# A helical minibinder on the sheet of a YlxP-like protein

The starting design is a 63-residue minibinder that lays two helices across the β-sheet of its target, a YlxP-like protein from Clostridiaceae. Every structure and binding effect here is computed, not measured.

Target: MVIAFGVFHLKLHEAHSLKEKRSVTQSLIHRIRNKFNASCSEVGLNDVIGDIEIGVCVVNSSKVVAEKQAAQIGEFIYNHAQAELIEERVELIYV

Starting binder: SIAETLRFVREGLLLFLEEFKEEGEEEEDEEEEKREIASFATFMFANKPNDPESALSKFRSII

In silico complex, binder last:
């Protein structure tokens, strides 16, 4: 069994309030959860208007599938987040 | 900072998995195991305590 987990840091250039930032953040989290059936949560910078830090976790019996899902989530964030992905890091654990 | 967060989550997951194995499951329900791991990972992300063992203890107290 393989666990893929990652943390993504995004810049949100157009938000002018924490309400706007949190709206973008929650929309992204919801879309990731639904599209990939992944655990996803805001993990830092929660009160910083211009920055989003989210964590994701996927679990699969196949290494290939877990890696593919992690890559697809990263690609999804890069292409479809309403914010700029500036840093990402993903790690694997083999059980 | 991302590196620190990942290190913390990794350590917490390894501790959680070690306790899971020590419980001596006779039959493995892979789907239940996946759900427990995902639930713990979500808890770790949301709470980010400075100590993985403290995080695990807190997680167990709410289940």
């Amino acid at each position: 069994m393989v666990i893929a987990f990652g943390v993504f840091h995004l810049k949100l250039h157009e938000a002018h309030s924490l309400k706007e930032k949190r709206s973008v953040t929650q929309s992204l989290i919801h879309r990731i959860r639904n599209k990939f059936n992944a655990s996803c949560s805001e993990v830092g910078l929660n009160d910083v208007i211009g920055d989003i830090e989210i964590g994701v976790c996927v679990v699969n019996s196949s290494k290939v599938v877990a890696e593919k899902q992690a890559a697809q989530i990263g690609e999804f964030i890069y292409n479809h987040a309403q914010a700029e992905l500036i840093e990402e890091r993903v790690e694997l654990i083999y059980v | 900072s991302i590196a620190e967060t990942l290190r913390f989550v990794r350590e917490g997951l390894l501790l959680f998995l070690e306790e899971f194995k020590e419980e001596g499951e006779e039959e493995e329900d892979e789907e239940e195991e996946k759900r427990e791991i995902a639930s713990f990972a979500t808890f770790m992300f949301a709470n980010k305590p400075n100590d993985p063992e403290s995080a695990l203890s807190k997680f167990r107290s709410i289940i």

On the binder's first helix, Ile2, Leu6, Val9 and Leu13 cover a hydrophobic strip formed by target Phe5, Val7 and Ile93. On the second, Ile37, Ala41 and Phe45 follow the target strand from Val59 back to Gly55, and Lys48 reaches in from the next loop. Below, residues are the binder's unless marked as the target's.

## The central sheet and its borders

The first variant has valine in place of Ile2, leucine in place of Ile37 and glutamine in place of Ala46. Ile2 rests on target Val7, His9, Glu87 and Arg89, Ile37 on target Met1, Ile3 and Val59, while Ala46 grazes target Ser41 and Glu42. Together these substitutions yield a looser predicted binder. No reliable pose emerges to show which is responsible.

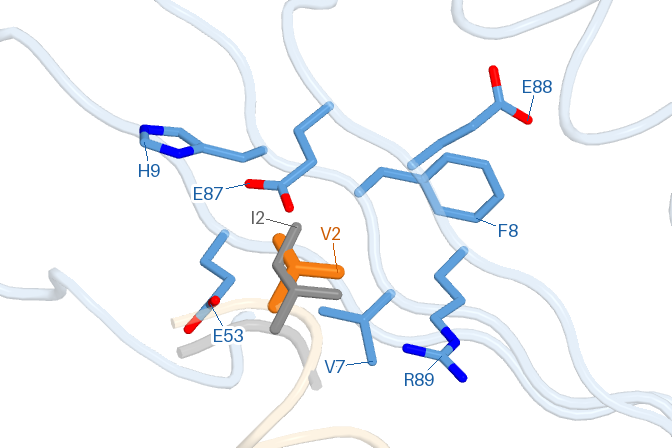
Valine in place of Ile2 near target Val7, His9 and Arg89, with the old side chain gray, the new one orange and target residues blue. The close-ups each come from a single predicted structure, whose polar contacts are dashed; the discussion ignores those that don't recur across predictions.

Threonine in place of Leu13, which lies against target Phe5 and Ile93, likely makes the binder looser than the incumbent, by the prediction. The pose is uncertain, but a short polar side chain would presumably cover this greasy patch poorly.

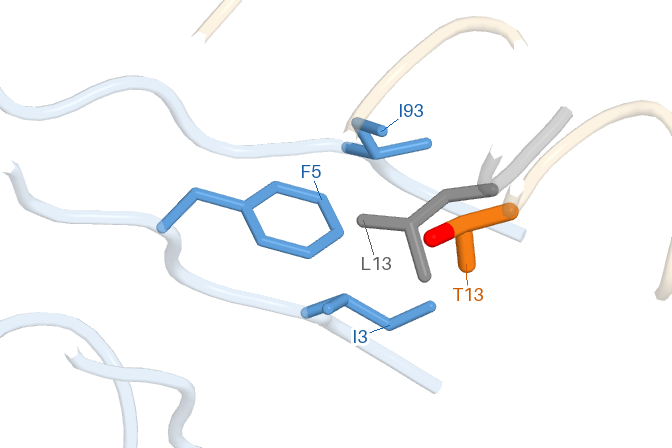
Threonine in place of Leu13, near target Ile3, Phe5 and Ile93.

Let's talk about histidine in place of Thr5, which sits on target Val7. It is predicted to hurt binding. The binder cannot be placed with confidence; perhaps the ring is too bulky here.

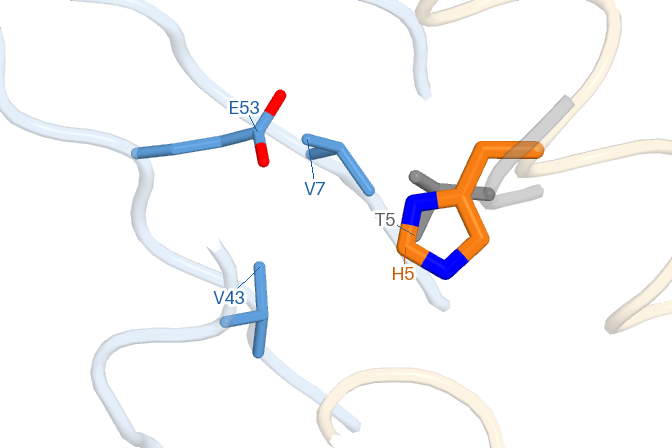
Histidine in place of Thr5, near target Val7, Val43 and Glu53.

Serine in place of Ala38, which brushes target Ser39, yields a binder computed to match the incumbent. Serine only skims target Ser39 and Val59, apparently adding too little to matter, and the starting design stays.

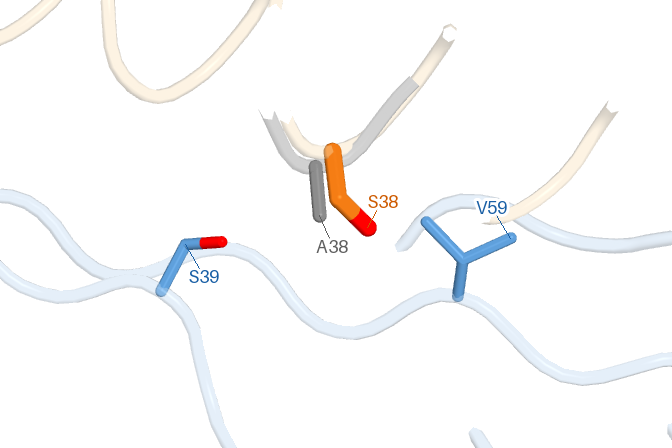
Serine in place of Ala38, near target Ser39 and Val59.

Next come leucine in place of Arg10 and arginine in place of both Glu30 and Ala46. Arg10 lies on target Phe5 and Ile93, pairs with target Glu91 and hydrogen-bonds to the backbone of target Leu92; the other two make glancing contacts. The set likely makes the modelled binder looser, with no dependable pose. Losing the salt bridge is a plausible cause, though not isolated.

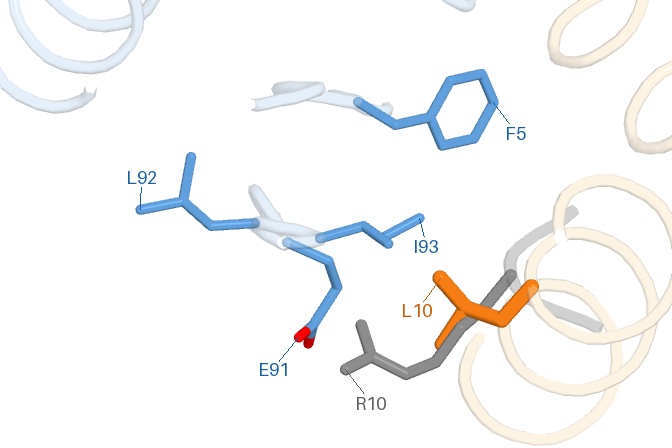
Leucine in place of Arg10, near target Phe5, Glu91 and Ile93.

## The loop and the helix faces

Consider methionine in place of Lys48, which touches target Val43, hydrogen-bonds to its backbone and forms a salt bridge with target Glu53. It helps predicted binding and is carried forward. Methionine keeps only the packing on target Val43. Elsewhere, Ile2, Thr5 and Phe45 gain contacts, while Arg10 loses its bond to target Leu92. Lysine's polar bonds may not have repaid the cost of partly burying its charge.

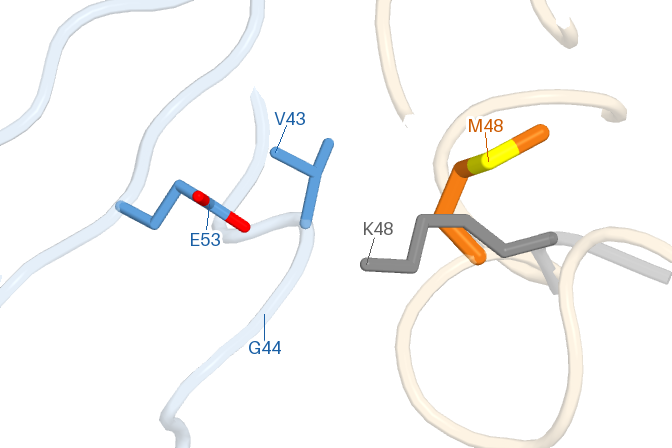
Methionine in place of Lys48, near target Val43 and Glu53.

Phenylalanine in place of Leu6, which nestles among target Phe5, Gly6, Val7, Arg89 and Glu91, yields a far looser predicted binder. No convincing pose remains, suggesting that this version of the binder cannot accommodate the ring.

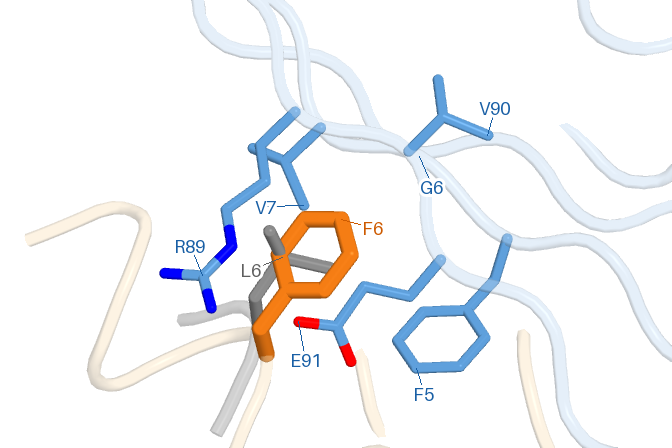
Phenylalanine in place of Leu6, near target Phe5, Val7 and Arg89.

Glutamate in place of Ala46, which now has no consistent partner, is expected to make the binder neither tighter nor looser. It merely grazes target Arg33 and Ser41, as befits a peripheral position, and is not kept.

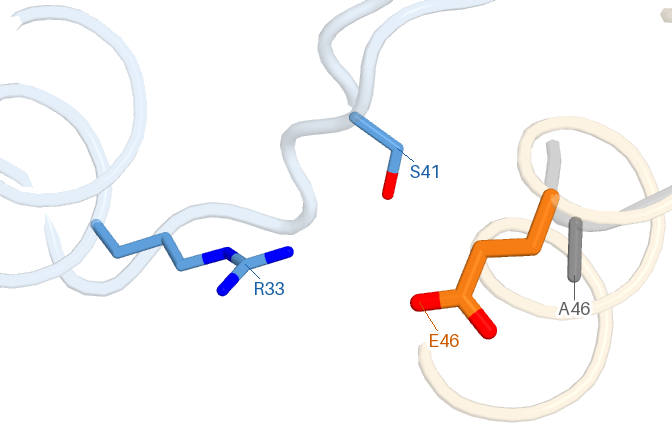
Glutamate in place of Ala46, near target Arg33 and Ser41.

Take lysine in place of Ala3, proline in place of Val9 and histidine in place of Phe45. Ala3 brushes target Arg89, Val9 meets target Phe5, and Phe45 covers target Ser39, Ser41, Val43 and Gly55 through Cys57. Predicted binding suffers badly, and the pose is unresolved. Proline may disrupt the first helix, and histidine brings polarity to a largely nonpolar patch; either could be responsible.

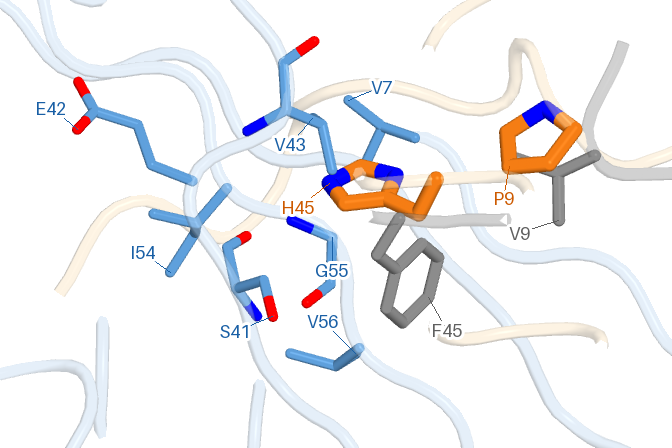
Histidine in place of Phe45 and proline in place of Val9, laid onto the earlier pose near target Val7, Val43 and Gly55.

Another variant combines phenylalanine in place of Leu6, glutamine in place of Ala38 and phenylalanine in place of Met44. Leu6 occupies its site between target Phe5 and Arg89, the Ala38 backbone bonds to target Ser39, and Met44 has no lasting contact. The combination yields a tighter predicted binder, which becomes the incumbent. Phe6 trades contact with target Gly6 for target Val90. Gln38 adds hydrogen bonds to target Ser39 and the backbone of target Asn37, and leans on target Val59, while Phe44 remains unengaged. Since Phe6 alone fared so poorly, its effect evidently depends on its companions.

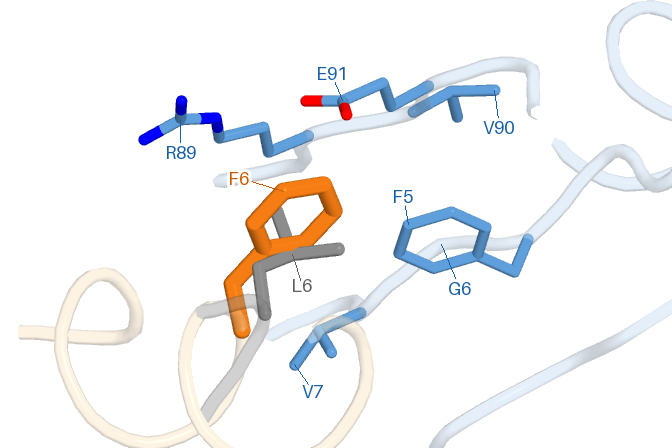
Phenylalanine in place of Leu6, near target Phe5, Val7 and Val90.

## The second helix and the start of the first

Now come serine in place of Thr5, isoleucine in place of Glu33 and serine in place of Gln38. Thr5 touches target Val7 and Val43 and bonds to target Glu53, Glu33 meets target Met1, and Gln38 holds the contacts just described. The modelled binder is likely neither tighter nor looser, and the incumbent stays. Ser5 retains the hydrogen bond, Ile33 still meets target Met1, and Ser38 keeps only its backbone bond. Glutamine's extra bonds thus seem dispensable, at least in this company.

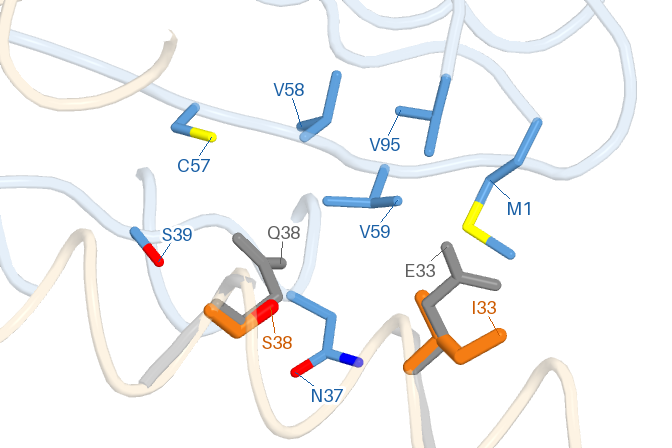
Serine in place of Gln38 and isoleucine in place of Glu33, near target Met1, Asn37 and Ser39.

Let's turn to methionine in place of Leu14, aspartate in place of Glu33 and arginine in place of Phe45. The old residues contact target Ile93, target Met1 and the patch around target Gly55, respectively. The set greatly hurts computed binding and leaves no trustworthy pose. I suspect the buried charge at position 45, although the other substitutions may contribute.

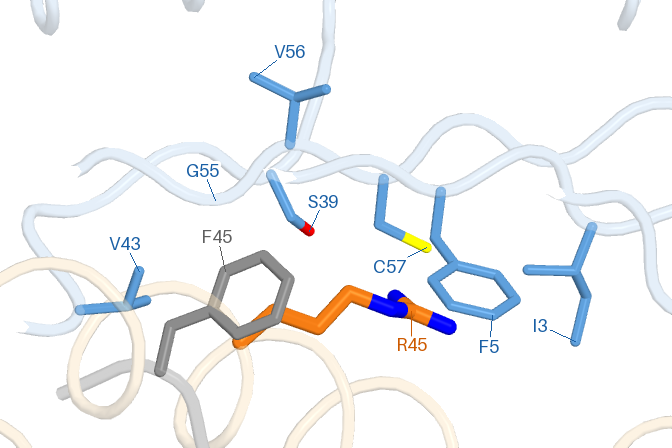
Arginine in place of Phe45, laid onto the earlier pose near target Val43, Gly55 and Cys57.

Leucine in place of Phe45, applied alone over that same patch, yields a far looser predicted binder. Leucine makes no persistent contact, and the Gln38 backbone loses its bond to target Ser39. In this background, the smaller side chain seems unable to keep the helix seated.

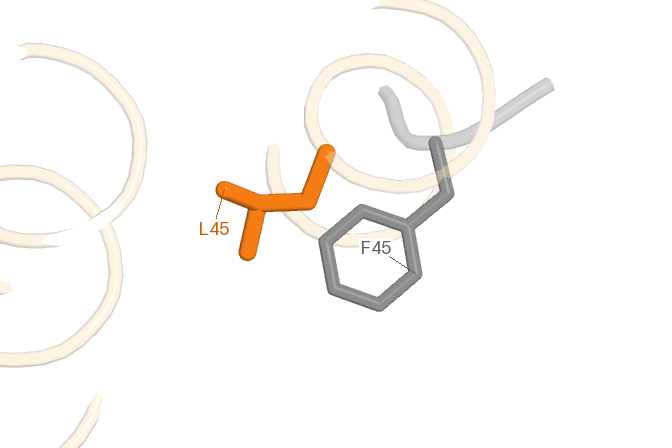
Leucine in place of Phe45, with the old binder laid onto the new pose and no target residue near enough to draw.

Valine in place of Ile2, which now touches target Val7, His9, Glu53 and Glu87 through Arg89, likely makes the modelled binder looser. Valine no longer reaches target Glu53 or Arg89, so isoleucine's extra carbon appears to fill useful space.

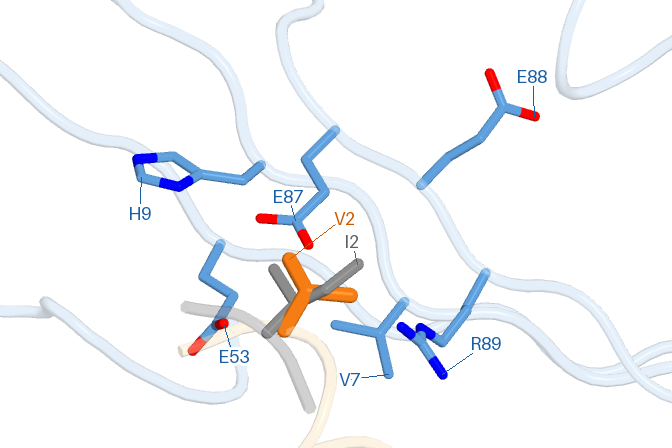
Valine in place of Ile2, near target Val7, Glu53 and Arg89.

## The rim and the adjoining strands

Let's look at isoleucine in place of Glu33 by itself, beside target Met1. It doesn't appreciably change predicted binding and is not kept. The contact survives, suggesting that this edge accepts either charged or nonpolar side chains.

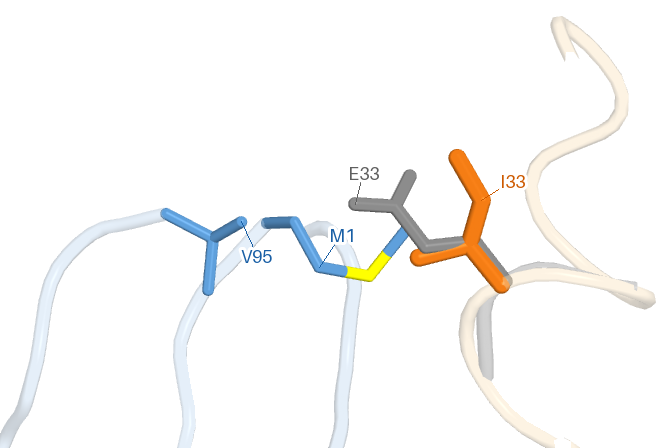
Isoleucine in place of Glu33, near target Met1 and Val95.

The next variant has isoleucine in place of Val9, arginine in place of Lys21 and leucine in place of Phe45. Val9 sits on target Phe5, Lys21 just reaches target Val95, and Phe45 covers the patch around target Gly55. Together they yield a tighter predicted binder, and all are carried forward. Ile9 stays on target Phe5, Arg21 settles against target Val95, and Leu45 now contacts target Ser39, Val43, Gly55 and Val56. Gln38 gains a hydrogen bond to the backbone of target Cys57, and the Thr42 backbone gains one to target Ser39. The larger Ile9 may compensate for the smaller Leu45, or Arg21 may steady the pose; no variant separates these possibilities.

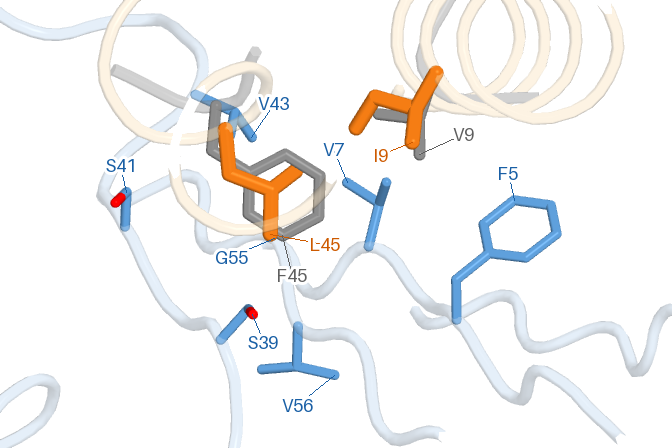
Leucine in place of Phe45 and isoleucine in place of Val9, near target Phe5, Val43 and Gly55.

Then come valine in place of Leu17, glutamate in place of Ala46 and proline in place of Met48. Leu17 spans target Ile3 and Val95, Ala46 skims target Ser41, and Met48 rests on target Val43. These are expected to make the binder looser than the incumbent. Val17 loses target Ile3, and Pro48 hardly reaches target Val43. Glu46 forms a salt bridge with target Arg33, apparently too little to offset the lost packing.

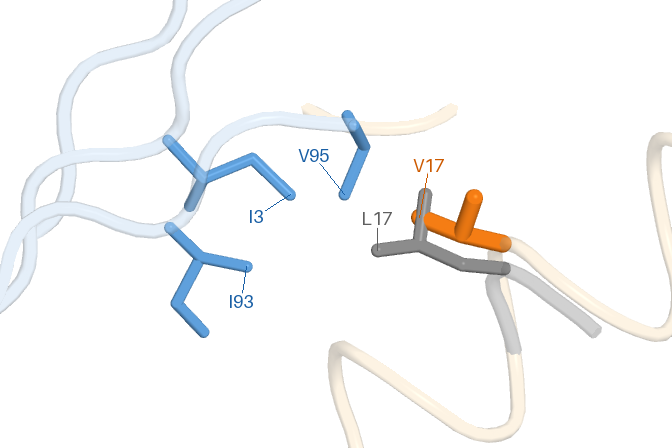
Valine in place of Leu17, near target Ile3, Ile93 and Val95.

Consider valine in place of Arg21, tryptophan in place of Ile37 and asparagine in place of Gln38. Arg21 lies on target Val95, Ile37 on target Ile3 and Val59, and Gln38 engages target Ser39, Cys57 and Val59. The combination severely hurts predicted binding. Val21 falls out of steady contact, Trp37 keeps isoleucine's partners, and Asn38 holds only target Ser39. Shorter reach at positions 21 and 38, or added bulk at 37, could explain the loss.

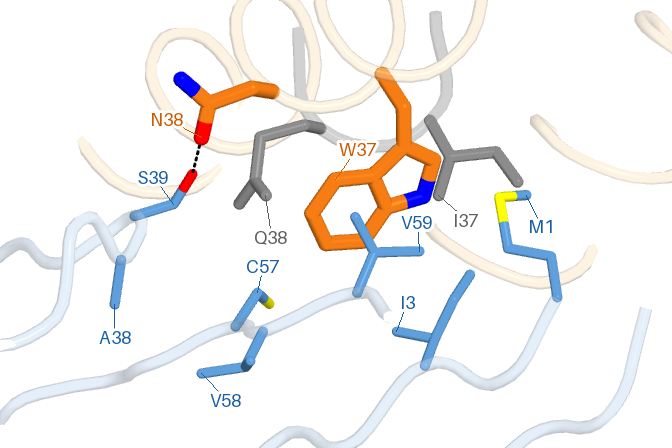
Asparagine in place of Gln38 and tryptophan in place of Ile37, near target Ile3, Ser39 and Val59.

## The whole interface

The best design differs from the start by Phe6, Ile9, Arg21, Gln38, Phe44, Leu45 and Met48. It is predicted to bind far better, with moderate confidence in the modelled interface.

Final binder: SIAETFRFIREGLLLFLEEFREEGEEEEDEEEEKREIQSFATFFLANMPNDPESALSKFRSII

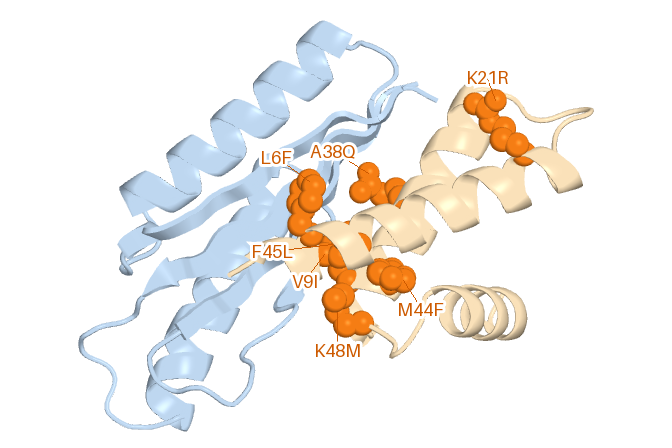
The final complex, with the target pale blue, the binder pale orange and side chains that differ from the start as orange spheres.

The predictions favor continuous hydrophobic cover of the target's sheet. On the first helix, that means isoleucine at position 2 beside target Val7, a small residue at 5, nonpolar side chains at 6, 9 and 13 around target Phe5, and probably enough length at 17 and 21 to reach target Val95. On the second helix and loop, it means Ile37 against target Ile3 and Val59, a hydrophobic residue at 45 over target Gly55, and methionine rather than lysine at 48. Arg10 pairing with target Glu91, and Gln38 and Thr42 bonding to target Ser39, border this core, though their individual value is less certain. Positions 33 and 46 look tolerant.

The predictions disfavor polar or charged residues in the core and, on less direct evidence, proline at contact positions. Size changes at 6 and 45 are best judged with their neighbors: Phe6 and Leu45 each sharply weaken predicted binding when introduced alone, yet both belong to the most favored design.